The target is a protein with a phosphotyrosine protein phosphatase I domain, from the Microgenomates group. The site spans several of its strands and the helices and loops around them, offering a mix of aromatic, polar and charged side chains.

Target sequence: MRMESGHEAEDFRKKSVLAVCWAGTDRSQYIAEELNRRNYFATSAGVLKNNNHAVSNYVTPADLSNVGIVVFASIHERNVFCKDEKLKAIVKKNGIEVRVLNITESDKDRAHNYGKVEELKAEISKQLDCIGLKDLTNQ

The binder is a nanobody that meets this site with all three CDR loops and part of its framework.

Starting sequence: EVQLVESGGGQVETGGSLRLSCQASGSISSIFNMAWFRQRPGKEREFVATIRIVDGTTTYGSSVKGRFTISRDNAKSTVYLQMNSLKPEDTAVYYCRAVSRIRESWGQGTQVTVSS

Predicted structure:
């Protein structure tokens, strides 16, 4: 796809997505994985600053560079994200669109505990459709 | 125009390791995201790993997390995929993708074959 104008460049930028969950290690990784399958340019991050996990992917201003959309796994992560005035200001300044799914920590825990990760990925895919992040592969 | 050249593919036994490289050239100054995808025989192309160039933030496909590592060398305009604990199901053509503000570009692919 060739970008020809400022509007086309902004439309292309909206293919660049940051997926955000609690620790940035599970739900946002599944969301980013599906978005990459859909031909978005997605990476993941978390909102937990004092993470006891072995791997923490706390969201920074640099994660928001060249991003057109931020997708939160649930409203809880969006609310925590919005308490950081620096990140909130970047979202506003750069015109970053915010989208919110309903994929909770309980949903993730249940999927992991009962070996149902593929069902969780299917639910993520369904919810991405519902919020308008359609599969771009056939376009 | 961006050109991507993958290398490092080949044959390896189950449990072995390989390191893939993808060197970018041409109009590379605005590249902000690079990624690896793979296409297994008879399957759709599958996301493997991505890296944000400015800060090194990574995301992995669930089938490779913990075994594969994407990394970068900005001075050489190159990204790597270190593949450890390889399994027969990792057999695929591996493709590099680069994203700028105006386009995405793909390499021609490199074959990885993991034998039993």

Every structure and binding effect described here is predicted by computer, and none is measured in a lab. Each round applies one or more swaps to the best design so far and is compared with it. Residues are numbered sequentially along each chain, without an antibody numbering scheme.

## Round 1: R52->P

In CDR2, the binder's R52 hydrogen-bonds to the target's T43 and rests against its D63. Swapping in proline gives a large predicted loss, with no reliable bound arrangement. Proline cannot supply arginine's hydrogen bond and also constrains the backbone, and either could contribute.

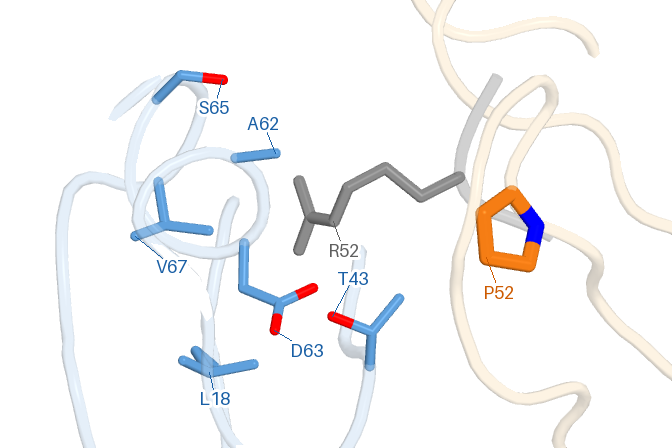
R52->P, with the old side chain in gray, the new one in orange and target residues, including T43 and D63, in blue. Dashes in these pictures mark polar contacts in a single prediction; the text follows the consensus of the predictions, so the two can differ.

## Round 2: F32->I/N33->P/R52->L

Two CDR1 swaps accompany a leucine at 52. The binder's F32 lies against target S16 and N66, N33 grazes target F41 and T43, and R52 meets target T43 and D63.

Predicted affinity decreases sharply, and the nanobody cannot be placed with confidence. Losing the ring, stiffening CDR1 and removing the charge are all plausible causes that this round cannot separate.

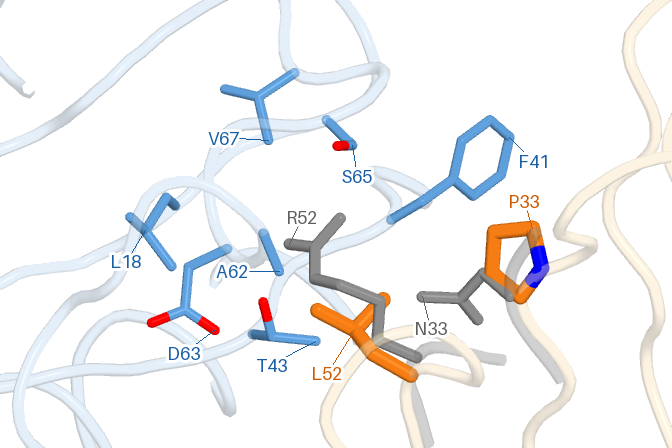
R52->L and N33->P, overlaid on the earlier pose near target F41, T43 and D63.

## Round 3: R52->W/D55->W/T59->Y

Three CDR2 residues become aromatic. R52 contacts target T43 and D63, while D55 touches target A62 and sits near the like-charged D63. T59 leans on target Q29 and hydrogen-bonds to target S44.

This variant is expected to be a far weaker binder, and no dependable complex emerges. Three bulky rings may be too much for a patch that offers mostly polar partners.

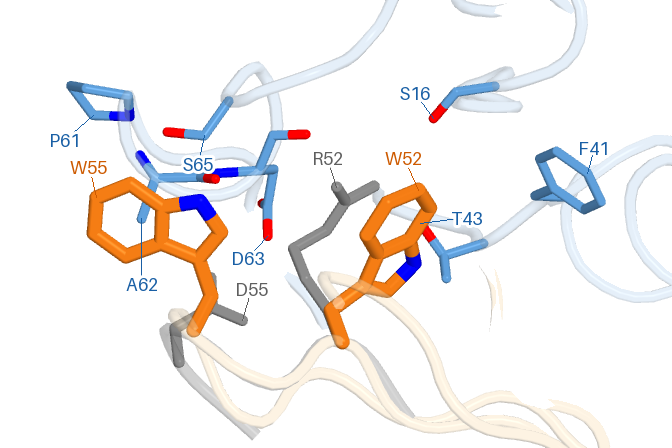
R52->W and D55->W, overlaid on the earlier pose near target T43, A62 and D63.

## Round 4: R97->I

In CDR3, R97 lies against the ring of the target's F41. Isoleucine here is predicted to be severely damaging, leaving the binding geometry unresolved. A hydrophobic residue might seem a natural partner for phenylalanine, but arginine reaches farther, and its flat, charged tip can interact favorably with a ring.

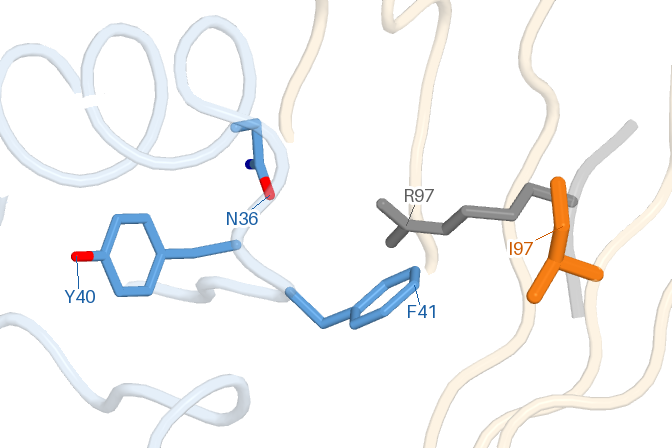
R97->I beside the target's N36, Y40 and F41.

## Round 5: T59->R

The binder's T59, which touches target Q29 and hydrogen-bonds to the side chain and backbone of target S44, becomes arginine. The result is a large predicted loss, without a trustworthy pose to inspect. A long, charged side chain may fit poorly where compact threonine sits.

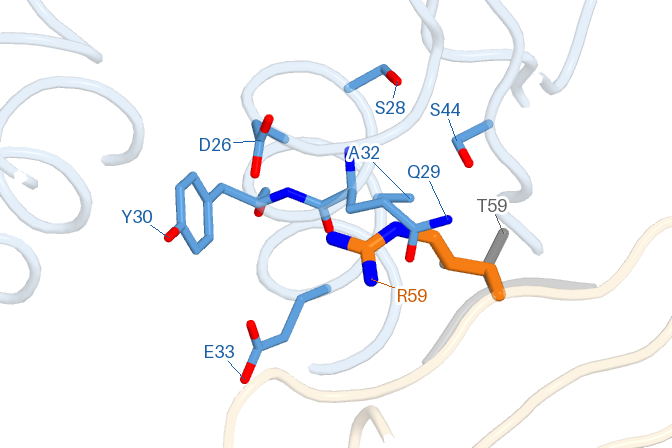
T59->R, overlaid on the earlier pose among target Q29, A32, E33 and S44.

## Round 6: R101->Y

This swap replaces a CDR3 arginine that hydrogen-bonds to the target's N66. Predicted affinity decreases steeply, and the new contacts cannot be assigned. Tyrosine also makes hydrogen bonds, but its rigid ring may be a poor substitute for arginine's flexible reach and charge.

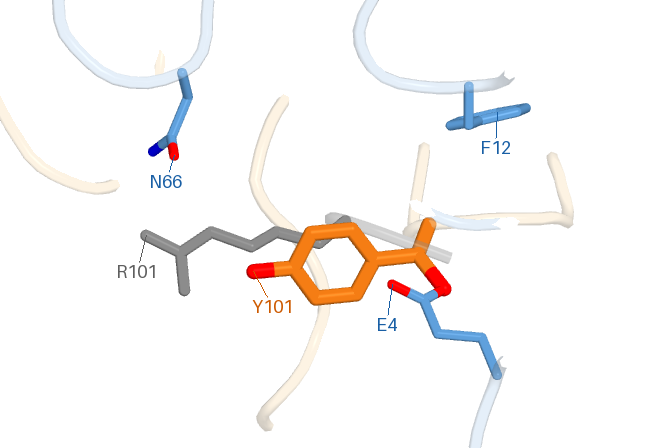
R101->Y with the target's E4, F12 and N66.

## Round 7: R103->Q

R103 in CDR3 only brushes the target's F12. Glutamine here brings a predicted gain, and the variant becomes the best design so far.

Q103 also just brushes F12, so the differences lie elsewhere. The binder's F32 now touches target R13, and R101 meets target D11 and forms a backbone-to-backbone hydrogen bond with target F12. R101 gives up its bond to target N66, and the binder's E104 loses a salt bridge to target K15. The benefit may come from CDR3 settling differently, though this trade of contacts does not clearly explain it.

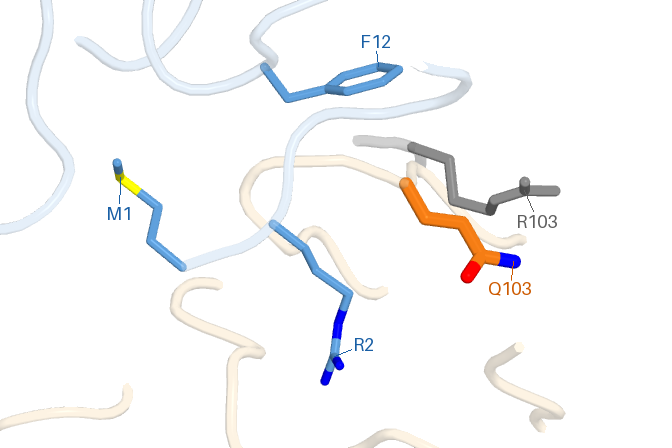
R103->Q near the target's M1, R2 and F12.

## Round 8: D55->V/R97->I/I102->D

With Q103 carried forward, three more binder residues change. D55 sits near the negative charge of target D63, R97 rests on target F41, and I102 lightly touches target F12.

The combination is predicted to be highly damaging and yields no credible pose. R97->I is a likely contributor, given its effect alone in round 4, but the other swaps may add to the cost.

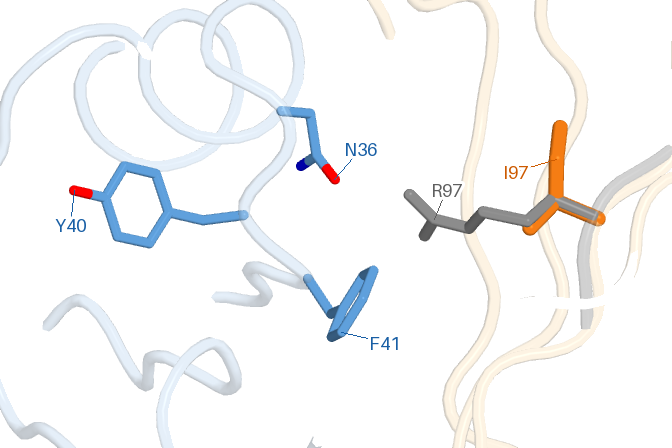
R97->I, overlaid on the earlier pose beside target N36, Y40 and F41.

## Round 9: I102->V

Valine trims a single carbon from the binder's I102, which makes only glancing contact with target F12. The variant is expected to be a much weaker binder, with no reliable placement on the target. The contacts do not explain so large an effect.

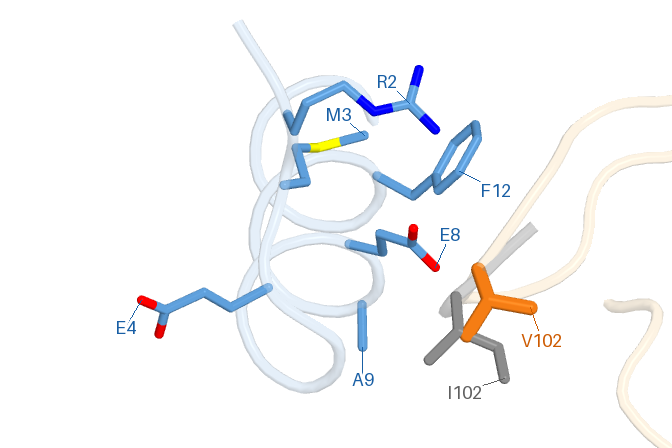
I102->V with target residues including M3, E8, A9 and F12.

## Round 10: R97->N

The binder's R97, still against target F41, now becomes a short polar residue. A large predicted loss follows, and the complex is left uncertain. Since neither isoleucine nor asparagine stands in for arginine, its length, its charge or both probably matter here.

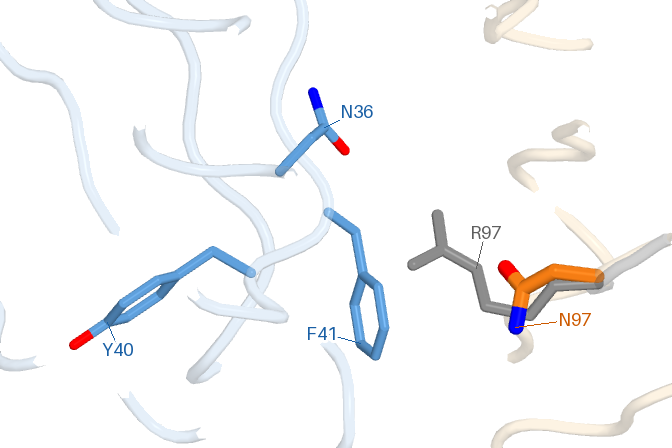
R97->N, overlaid on the earlier pose next to target N36, Y40 and F41.

## Round 11: F32->V

In the best design so far, CDR1's F32 nestles against the target's R13, S16 and N66. With valine, predicted affinity decreases greatly and no convincing pose remains. A small branched side chain probably cannot cover the surface that the ring spans, which would also fit the isoleucine variant in round 2.

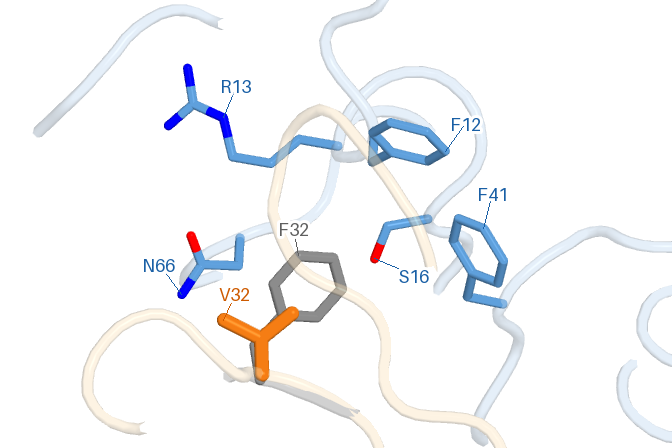
F32->V, overlaid on the earlier pose near target R13, S16 and N66.

## Round 12: R52->N/D55->Y/T58->S

At this stage, the binder's R52 both rests on and hydrogen-bonds to target T43, and forms a salt bridge with target D63. D55 lies near that same aspartate, while T58 skims target Q29 and S44.

Together the swaps are predicted to be very damaging, and the bound geometry is unclear. Asparagine cannot keep the salt bridge, which makes it a reasonable suspect, although its effect is not isolated.

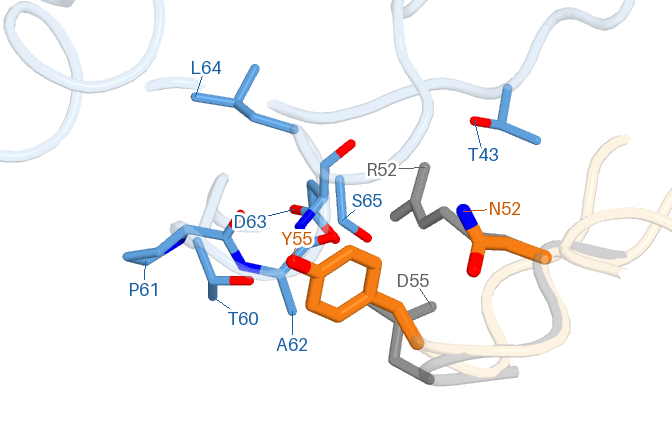
R52->N and D55->Y, overlaid on the earlier pose by target T43, A62 and D63.

## Round 13: R101->G

The binder's R101 touches target D11 and R13, despite sharing R13's positive charge, and its backbone bonds to that of target F12. Glycine removes the side chain entirely.

The predicted loss is large, with no dependable structure of the complex. Any relief from charge repulsion is probably outweighed by lost packing or a floppier loop.

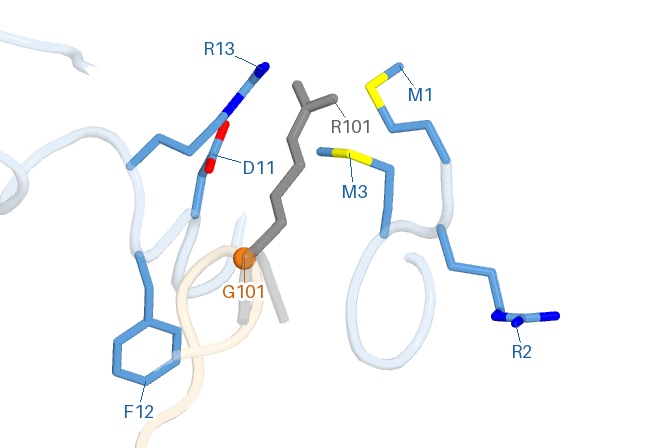
R101->G, overlaid on the earlier pose with target D11, F12 and R13.

## Round 14: V54->D/T58->A/Q103->R

Two CDR2 swaps come with a return to arginine at 103. Beforehand, V54 rests on target A62, T58 grazes target Q29 and S44, and Q103 just reaches target F12. Predicted affinity increases, and all three swaps are carried forward.

D54 makes only faint contact with target A62, while the backbone of A58 hydrogen-bonds to target Q29. R103 still only skims target F12, but the binder's E104 regains its salt bridge with target K15. The contacts that F32 and R101 picked up in round 7 disappear.

The new backbone bond and restored salt bridge may both help. Because glutamine was favored at 103 earlier, the CDR2 pair plausibly contributes, but no single swap can take the credit.

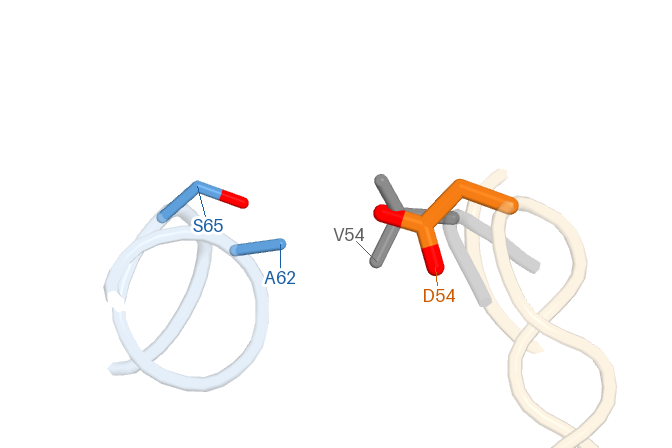
V54->D beside the target's A62 and S65.

## Round 15: R52->Y

The binder's R52 retains its packing and hydrogen bond with target T43 and its salt bridge with target D63. The tyrosine variant is expected to be a far weaker binder and has no well-defined pose. Like every other replacement tried here, tyrosine lacks a positive charge, suggesting that arginine's pairing with this polar, acidic spot is important.

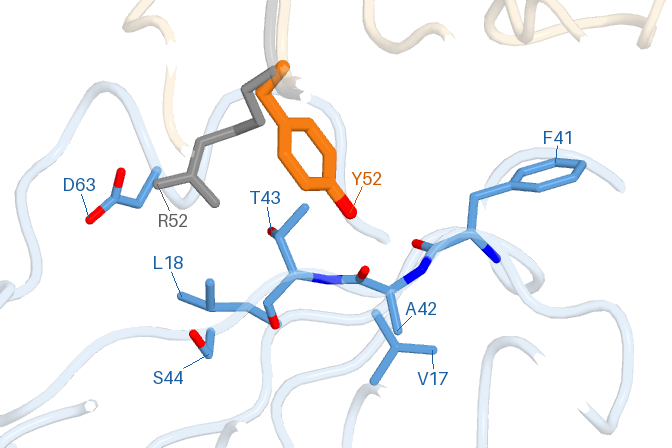
R52->Y, overlaid on the earlier pose among target F41, T43, S44 and D63.

## Round 16: T59->I

In the best design so far, T59 rests on target Q29 and no longer hydrogen-bonds to target S44. Isoleucine keeps threonine's branching but is larger and has no hydroxyl. The swap is predicted to be strongly advantageous and is kept.

I59 fits against the target's Q29, A32 and E33 on a helix and T43 on a strand, although the binder's S62 loses a hydrogen bond to target E33. Isoleucine probably fills the space between helix and strand, where even polar residues offer carbon atoms to pack against. The arginine of round 5 may have been too long or too polar for that space.

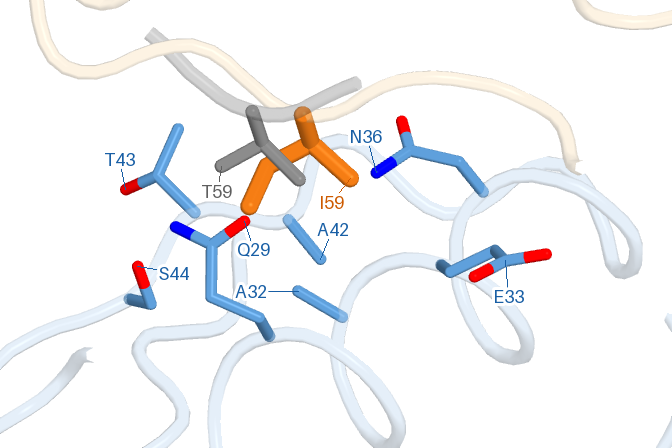
T59->I among the target's Q29, A32, E33 and T43.

## Round 17: I59->S/V99->E/I102->L

The binder's I59 contacts target Q29, A32, E33 and T43. In CDR3, V99 lies against target F12 and F41, and I102 brushes target M3 and F12. With all three replaced, predicted affinity decreases, so the swaps are not kept.

The nanobody adopts a different pose. S59 touches target T43 and hydrogen-bonds to target N36 and the backbone of A42. E99 forms a salt bridge with target K15, and L102 grazes target D11. These polar links apparently do not repay the lost hydrophobic packing, though the shifted pose and combined swaps obscure the cause.

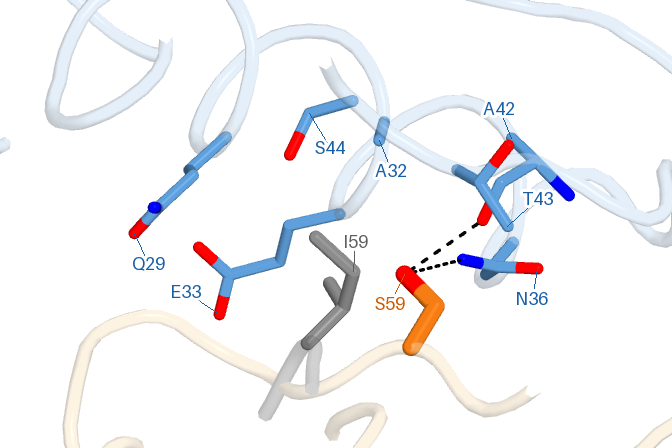
I59->S with target residues including Q29, N36, A42 and T43.

## The resulting design

The best design overall comes from round 16 and is expected to be a much stronger binder than the start. Its modelled interface is confident, and with position 103 back to arginine, its net changes are V54->D/T58->A/T59->I.

Final sequence: EVQLVESGGGQVETGGSLRLSCQASGSISSIFNMAWFRQRPGKEREFVATIRIDDGTAIYGSSVKGRFTISRDNAKSTVYLQMNSLKPEDTAVYYCRAVSRIRESWGQGTQVTVSS

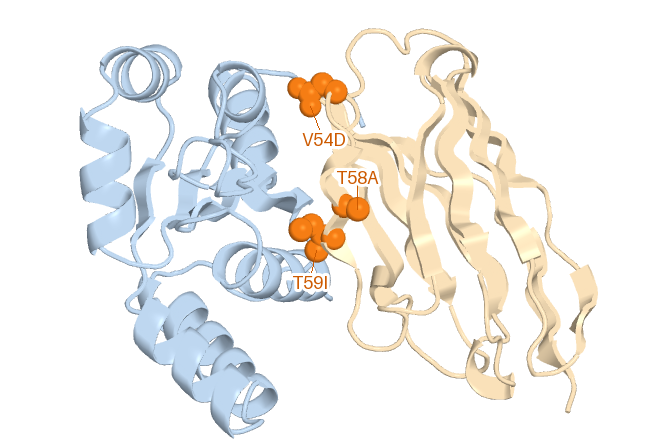
The whole final complex, with the target in pale blue, the binder in pale orange and side chains that differ from the start as orange spheres.

## What this target wants

In CDR2, the predictions favor arginine at 52 to engage target T43 and D63, and a branched hydrophobic residue, isoleucine, at 59 to pack between target T43 and the helix bearing Q29, A32 and E33. The binder's D54 and A58 are supported only as part of a combination, and both D54 and D55 remain near the like charge of target D63.

In CDR1, they favor the ring of F32 against target S16 and N66. In CDR3, the long, positive R97 is preferred beside target F41. The binder's V99 adds hydrophobic contact with target F12 and F41, and E104 pairs with target K15, though neither is tested alone.

The predictions argue against replacing the binder's R52 or R97, shrinking F32, or putting arginine at 59. They also favor leaving R101 and I102 in place: a loop residue with little direct contact can still be costly to change.